# Mutational analysis of a minibinder against a freshwater metagenome protein

The binder covers a surface made mostly of loops, where exposed hydrophobic side chains lie among acidic and other polar groups. This surface belongs to the target, an unannotated protein from a freshwater metagenome, and the sequence shown may be only one domain of it. The binder is a 64-residue miniprotein that meets it with two helices.

Target sequence: MRVPIVIRSGLLLGGFSLITLTGCSSSSSEDCSVPVREELDPSHLLHITDPSIAVYKSDPPTSGAHLATSAPAGLVRAALLPAIQVTILERGDVLVQYRDPADLPALEGVVSNRVVVAPQPSLTARAVVTAWTYKLTCKAIDIEAITSFADAHAGKVQEH

Starting binder sequence: SEEERQKWIKKLKWSIKQYRKKIRKNKKKAKVAGGEEAAKLRAKNKEIRGNIRQLKKRLYELEQ

Predicted structure:
């Protein structure tokens, strides 16, 4: 019963030690969907005064009825009504909504002149990033994907 | 194109249907609530009827 125990020294050279180290790497680009183009919501022609009345085909919405008045910019700490979300998009901004409050610190750095960050506890995904007629859905926070989406879409909406 | 026109007709009909459903929901809530809350819901429905009118105008233009 002397199996060549010398084979044991070959096994102990531990290619498996390297494998255990790989357990900590996550594929970043696989945490978010491909950006999806959504069809223009038929309500897009409507300017509304009461944000609570709007109805949208998509959730979060990417287009549709919007306010004539201003909407928040920068870092927002309260959930936004869908009509406020659409008003942000219609002015050419990108909206980053996150489900879990613990994700906010990672997202503070994406805030800019054209990028709004706000909580949305009702999301089924960890984050959803929207621009007029575009949506990116993220099952984990991926700053590179979010930033690439924002760079591609911020300032792209035609006023008419 | 005729395909694009028909697609828009379907979308507008869908949107009008959703706004009509919202009017019905608000009417039911107003009956139960009464008072100031009922008045707020009737004001919401007044704006929603305006929205329906705009959507119907667009729909009729496409159907001609």
């Amino acid at each position: 019963m002397r199996v060549p125990i010398v084979i044991r020294s070959g096994l102990l050279l531990g290619g498996f030690s390297l494998i255990t180290l790989t357990g900590c790497s996550s594929s970043s680009s696989e945490d978010c969907s491909v950006p999806v183009r959504e069809e223009l919501d038929p309500s897009h022609l409507l300017h509304i005064t009461d944000p609570s009345i709007a109805v949208y085909k998509s959730d979060p919405p990417t287009s549709g009825a919007h306010l004539a008045t201003s909407a928040p910019a920068g870092l927002v700490r309260a959930a936004l009504l869908p009509a406020i979300q659409v008003t942000i998009l219609e002015r050419g901004d990108v909206l980053v909504q996150y489900r879990d409050p613990a994700d906010l610190p990672a997202l503070e750095g994406v805030v800019s002149n054209r990028v709004v960050v706000a909580p949305q506890p009702s999301l089924t995904a960890r984050a959803v990033v929207t621009a007029w007629t575009y949506k990116l859905t993220c099952k984990a926070i991926d700053i590179e994907a979010i930033t690439s989406f924002a760079d591609a879409h911020a300032g792209k909406v035609q006023e008419h | 194109s005729e395909e694009e026109r028909q697609k828009w007709i379907k979308k507008l009909k869908w949107s009008i249907k959703q706004y009509r459903k919202k009017i019905r929901k608000n009417k039911k809530k107003a009956k139960v609530a009464g008072g100031e809350e009922a008045a707020k819901l009737r004001a919401k429905n007044k704006e929603i009827r305006g929205n329906i009118r705009q959507l119907k105008k667009r729909l009729y233009e496409l159907e001609q």

In the starting design, binder helix 1 runs from target E39, L40 and P42 toward target V55 and I53. Helix 2 lies along target L45, L46, T49, D50 and I53. All structures and effects on binding described here are computed, so they are plausible estimates and not measurements. Each step mutates the best design so far, called the reference, and is compared with it.

## 1. Positions 47 and 55

Mutating E to V at position 47 and L to I at position 55 sends computed binding sharply down, and the starting design remains the reference. On helix 2, binder E47 hydrogen bonds to target T49 and to the backbone of T49 and D50, while binder L55 rests against target L46. The variant cannot be placed reliably on the target. Valine cannot form those side-chain hydrogen bonds, which is a plausible cause, but this step does not separate the two mutations.

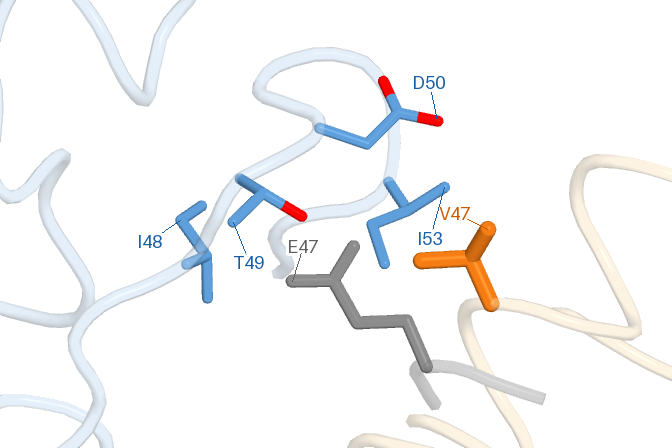
E to V at position 47 near target I48, T49, D50 and I53, with the old side chain gray, the new one orange and target residues blue. Each close-up shows one of several predicted models, with close polar atoms joined by dashes; the description keeps to bonds found in a majority of the models.

## 2. Position 19

Y to F at position 19 is predicted to improve binding, and the variant becomes the reference. The tyrosine on helix 1 contacts target L46 and V55 and hydrogen bonds to the V55 backbone. Phenylalanine keeps both nonpolar contacts without that bond, and binder L12 loses its contact with target P42. The ring appears to matter more than the hydroxyl here, although the contacts do not explain the gain.

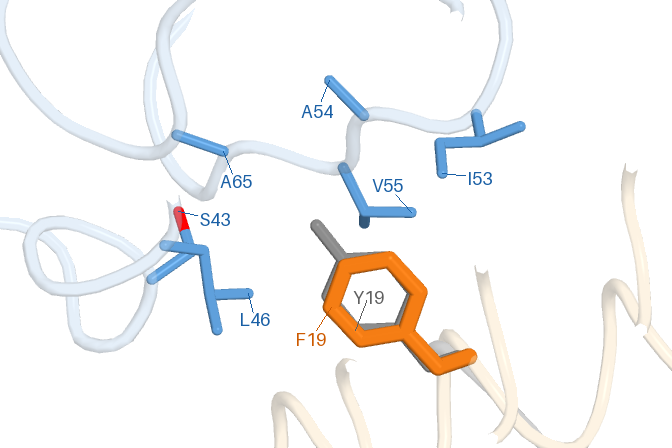
Y to F at position 19, with target L46, I53, A54 and V55.

## 3. Positions 19, 44, 51 and 55

The combination of F to M at position 19, K to Q at position 44, N to D at position 51 and L to M at position 55 is strongly disfavored by the calculation and is dropped. No dependable model of the complex emerges. In the reference, binder K44 forms a salt bridge with target D50, and the other three residues all touch target L46. Removing a positive charge and adding a negative one may suit the area around D50 poorly, but no single mutation can be blamed.

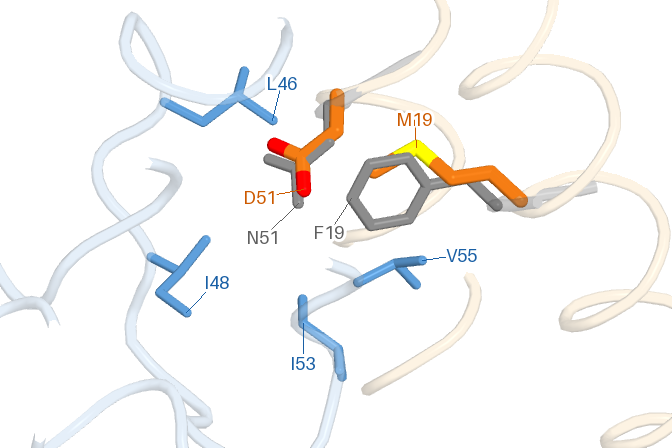
F to M at position 19 and N to D at position 51, overlaid on the reference complex beside target L46, I48, I53 and V55.

## 4. Position 20

R to K at position 20 leaves computed binding essentially unchanged, so the reference keeps its arginine. Neither side chain makes a lasting contact with the target from this helix 1 site. Both are positively charged, and a conservative exchange outside the interface would be expected to do little.

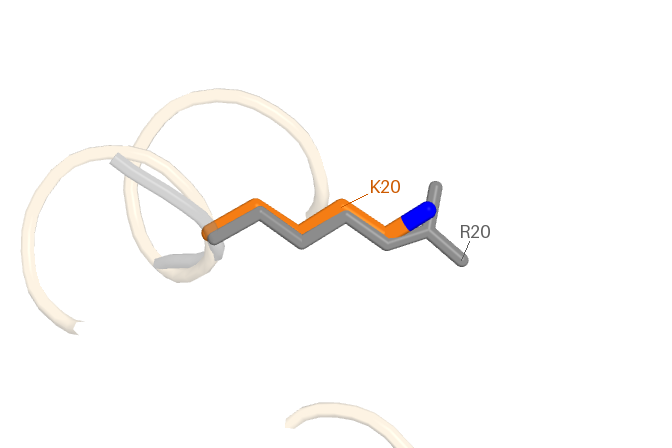
R to K at position 20, with no target residue near enough to be drawn.

## 5. Positions 22 and 55

With K to M at position 22 and L to R at position 55, the design scores far below the reference in predicted binding and is set aside. Binder K22 lies against target I53 and V55 in the reference, and binder L55 against target L45 and L46. The position of the variant on the target is uncertain. A charged arginine may fit badly beside two leucines, though the loss of the lysine could also contribute.

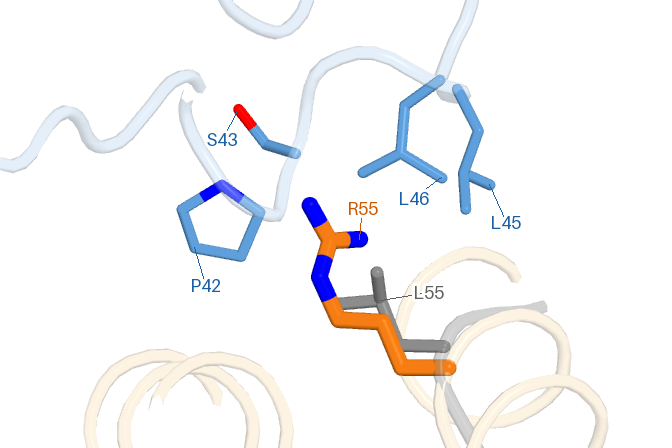
L to R at position 55, overlaid on the reference complex beside target P42, S43, L45 and L46.

## 6. Position 8

W to R at position 8 is predicted to impair binding severely, and tryptophan stays. Binder W8, early in helix 1, covers target L40, P42 and H44. Arginine finds no stable contact there, and binder K11 also loses its hydrogen bond to the target L40 backbone. The broad, flat indole probably anchors this end of the helix in a way that a flexible, charged side chain cannot.

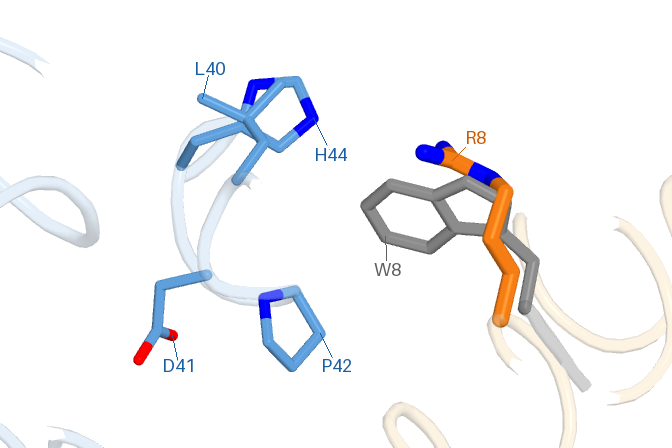
W to R at position 8, with target L40, D41, P42 and H44.

## 7. Positions 22 and 55

After K to E at position 22 and L to F at position 55, computed binding goes far down, and neither mutation is kept. The model gives no trustworthy arrangement from which to read new contacts. Glutamate reverses a charge next to target I53 and V55, while phenylalanine brings a larger, rigid group to target L45 and L46. Either could disturb the fit.

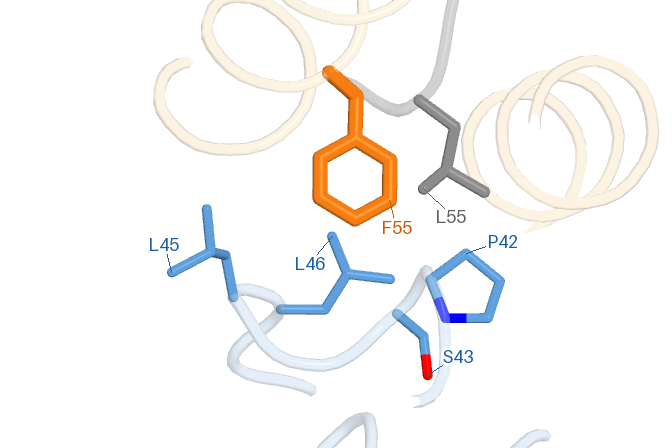
L to F at position 55, with target P42, S43, L45 and L46.

## 8. Positions 44, 47, 51 and 54

This step combines K to G at position 44, E to Y at position 47, N to K at position 51 and Q to E at position 54. The calculation disfavors the set heavily, and the reference stands. In the reference, binder K44 and E47 form a polar network with target T49, D50 and S52, while binder N51 and Q54 touch target L46. The variant has no well-defined placement. Loss of that network is a likely contributor, and glycine may also loosen helix 2.

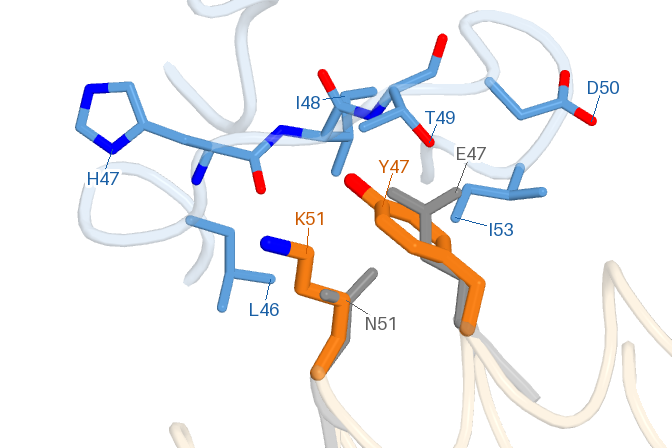
E to Y at position 47 and N to K at position 51, overlaid on the reference complex beside target L46, T49, D50 and I53.

## 9. Positions 19 and 54

F to D at position 19 with Q to M at position 54 is predicted to impair binding greatly and is not carried forward. Both original residues contact target L46, and binder F19 also reaches target V55. The new complex is too uncertain to interpret. Placing a short, charged aspartate against these nonpolar side chains is probably costly, although its effect is not isolated.

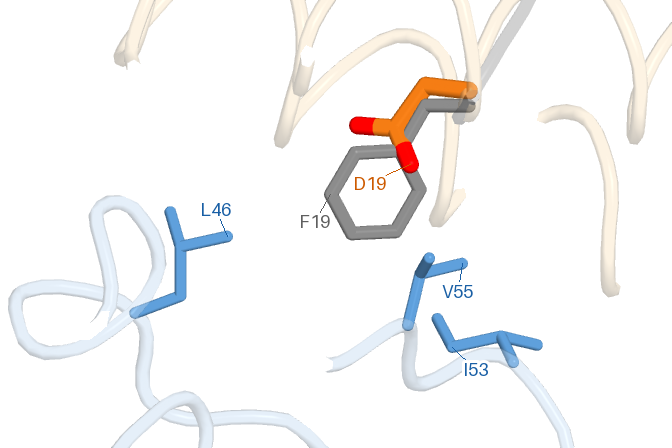
F to D at position 19, overlaid on the reference complex beside target L46, I53 and V55.

## 10. Position 54

A lone mutation of Q to W at position 54 scores far below the reference in the calculation and is discarded. Glutamine sits against target L46, whereas tryptophan meets target P42 and K57, and binder R58 loses contact with target L45. The new partners otherwise face helix 1, which suggests that the binder shifts on the target to accommodate the bulky ring.

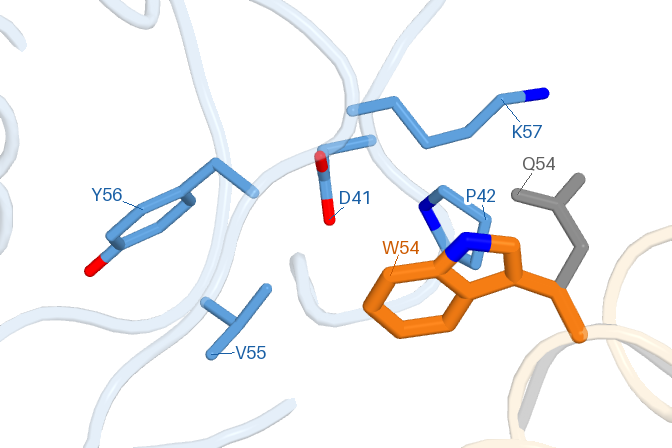
Q to W at position 54, with the earlier binder overlaid on the new complex near target P42, V55, Y56 and K57.

## 11. Positions 11, 19, 47 and 48

Together, K to R at position 11, F to L at position 19, E to W at position 47 and I to F at position 48 drive computed binding steeply down, leaving the reference as it is. The variant does not settle into a credible complex. Tryptophan cannot reproduce the hydrogen bonding of binder E47 with target T49 and D50, and two adjacent new rings may crowd target I53. The helix 1 mutations could add to the loss.

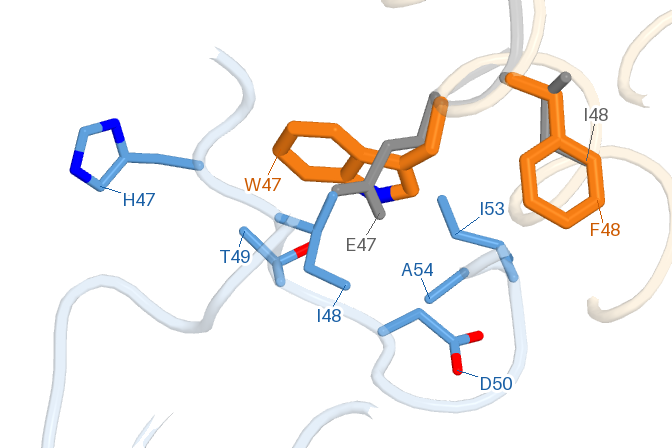
E to W at position 47 and I to F at position 48, overlaid on the reference complex beside target T49, D50 and I53.

## 12. Position 55

On its own, L to I at position 55 is disfavored by the calculation, so leucine is retained. Binder L55 reaches both target L45 and L46, while isoleucine touches only L46. Branching closer to the backbone probably changes the reach of the side chain. The penalty is smaller than in step 1, which hints that replacing binder E47 adds to the loss there, although the two backgrounds differ at position 19.

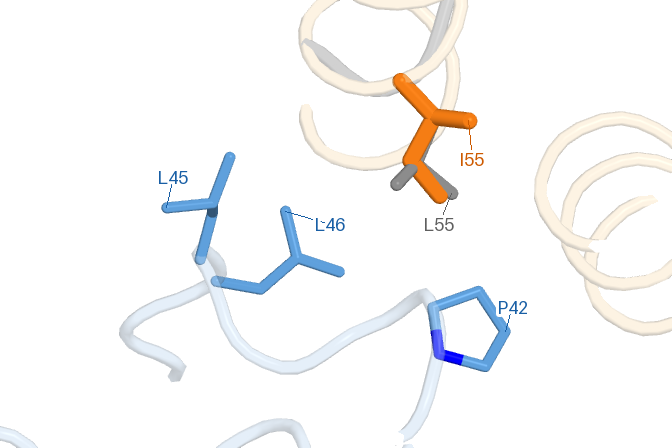
L to I at position 55, with target P42, L45 and L46.

## 13. Positions 47, 51, 55 and 58

Mutating E to H at position 47, N to G at position 51, L to F at position 55 and R to N at position 58 is predicted to impair binding by a wide margin, and none is adopted. The original residues line helix 2 opposite target T49, D50, L46 and L45. With so much of that face altered and no reliable structure for the complex, the cause cannot be assigned. The result is consistent with the other losses that involve binder E47.

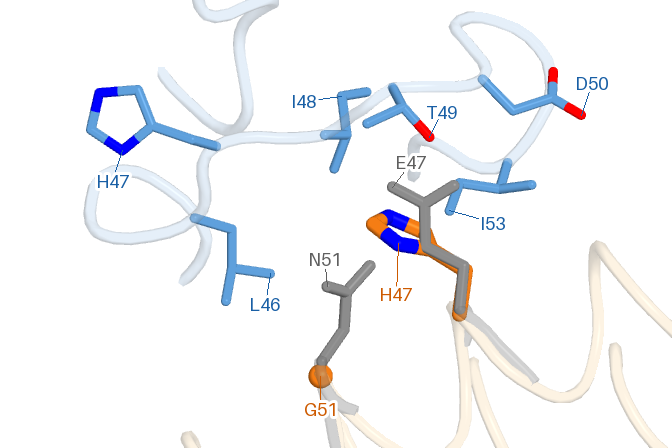
E to H at position 47 and N to G at position 51, overlaid on the reference complex beside target L46, T49, D50 and I53.

## 14. Positions 8 and 48

The pair W to M at position 8 and I to A at position 48 scores far below the reference in computed binding and is dropped. Methionine keeps the contact with target P42 but not those with L40 and H44, and alanine no longer reaches target I53. Helix 1 also rearranges: binder K11 loses its backbone hydrogen bond, binder L12 replaces S15 against target P42, and binder F19 trades target V55 for I53. Both smaller side chains probably leave nonpolar surface less well covered.

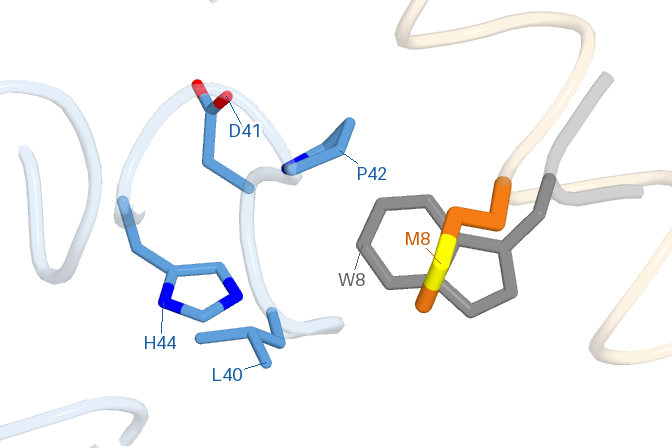
W to M at position 8, with target L40, D41, P42 and H44.

## 15. Positions 11 and 15

With K to G at position 11 and S to L at position 15, computed binding goes up, and both mutations enter the reference. Binder K11 forms a salt bridge with target E39, hydrogen bonds to the L40 backbone and contacts P42, whereas glycine only grazes P42. Binder S15 also touches P42, while the leucine that replaces it reaches target S43 and V55. The added nonpolar contact may outweigh the lost polar bonds, but neither mutation is tested alone.

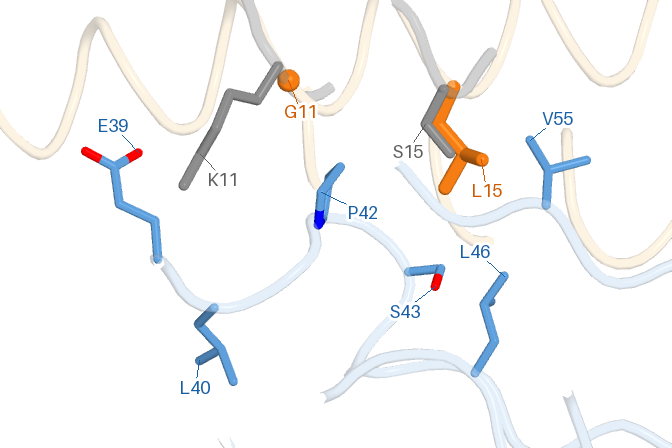
S to L at position 15 and K to G at position 11, with target E39, L40, P42, S43 and V55.

## 16. Position 11

G to F at position 11 is strongly disfavored by the calculation, and glycine remains. Where glycine scarcely meets target P42, phenylalanine lies against both P42 and K57. These added contacts do not explain the loss. One possibility is that a rigid ring here keeps the neighboring binder residues from seating well.

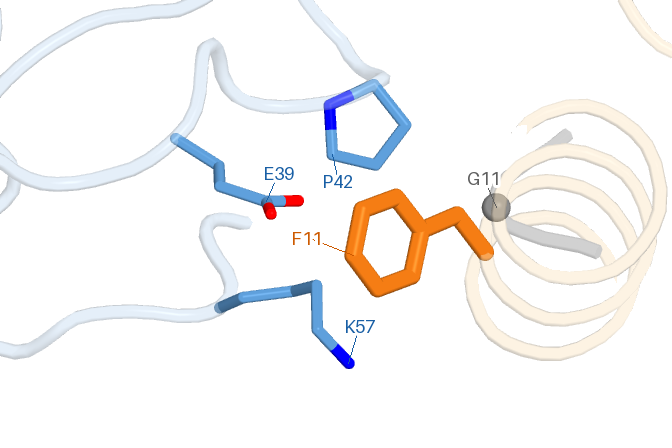
G to F at position 11, with target E39, P42 and K57.

## 17. Positions 18, 19, 51 and 54

The set of Q to N at position 18, F to Y at position 19, N to V at position 51 and Q to E at position 54 is favored by the calculation and becomes the reference. Binder N18 has only slight contact with target V55, less than the glutamine it replaces. Binder Y19 exchanges target L46 for A54, stays against V55 and regains the hydrogen bond to its backbone. Binder V51 brushes target L46, I48 and I53, and binder E54 remains on L46.

Elsewhere, binder L12 gains target P42, binder L55 gains target S43, and binder K22 leaves target V55 and hydrogen bonds to the I53 backbone. The gain belongs to the whole set. Because step 2 favors the opposite exchange at position 19, tyrosine may either suit these new neighbors or be offset by the other mutations.

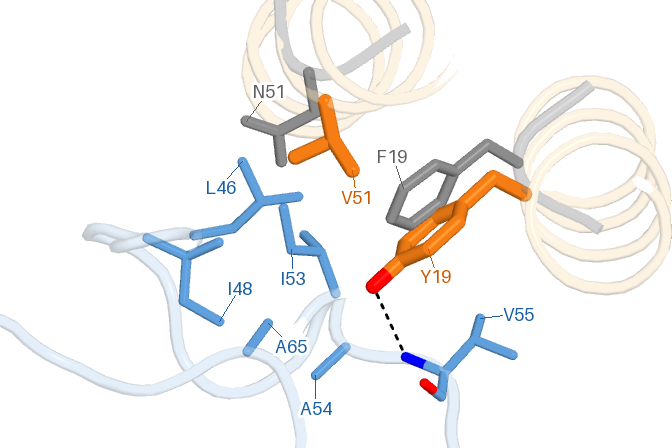
F to Y at position 19 and N to V at position 51, with target L46, I48, I53, A54 and V55.

## The resulting design

The design from step 17 is the best overall. It scores far above the start in predicted binding, and its interface is modelled with confidence. It differs from the start by G11, L15, N18, V51 and E54, with position 19 back at tyrosine.

Final binder sequence: SEEERQKWIKGLKWLIKNYRKKIRKNKKKAKVAGGEEAAKLRAKNKEIRGVIRELKKRLYELEQ

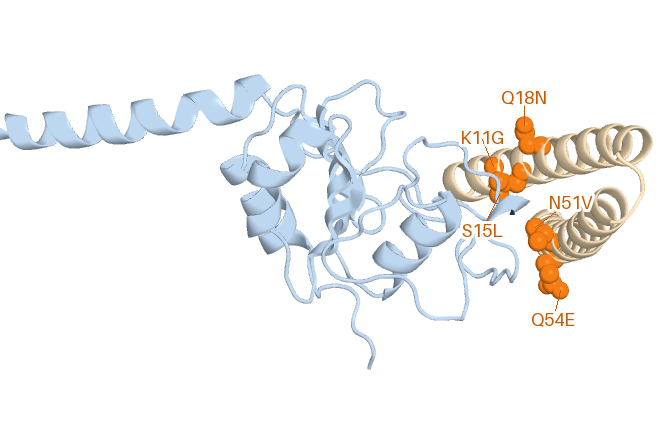
The whole final complex, with the target pale blue, the binder pale orange and side chains that differ from the start as orange spheres.

## What this target wants from a binder

On helix 1, the predictions favor broad nonpolar coverage of the target's loops. Binder W8 over target L40, P42 and H44 has the clearest support. Position 19 suits an aromatic ring against target V55, either phenylalanine or tyrosine. Leucine at position 15 is favored together with glycine at position 11, so the salt bridge from position 11 is dispensable in that pairing. Binder K7 pairs with target E39 and binder W14 covers target V55 to K57, but neither is varied.

On helix 2, the favored designs keep K44 and E47 for polar bonds around target T49 and D50, I48 against target I53, and L55 against target L46. They also keep helix 1 residue K22 beside target I53. Of these, only L55 is supported by a single mutation, and the rest are inferred from contacts and combined changes. Favored designs have asparagine or valine at position 51, and glutamine or glutamate at position 54.

The predictions argue against arginine at position 8, phenylalanine at position 11, tryptophan at position 54 and even the modest change to isoleucine at position 55. Every combination that replaces binder E47 or removes the ring at position 19 is also strongly disfavored. The calculation favors keeping the existing aromatic anchors and polar network, and avoiding new bulky rings around them.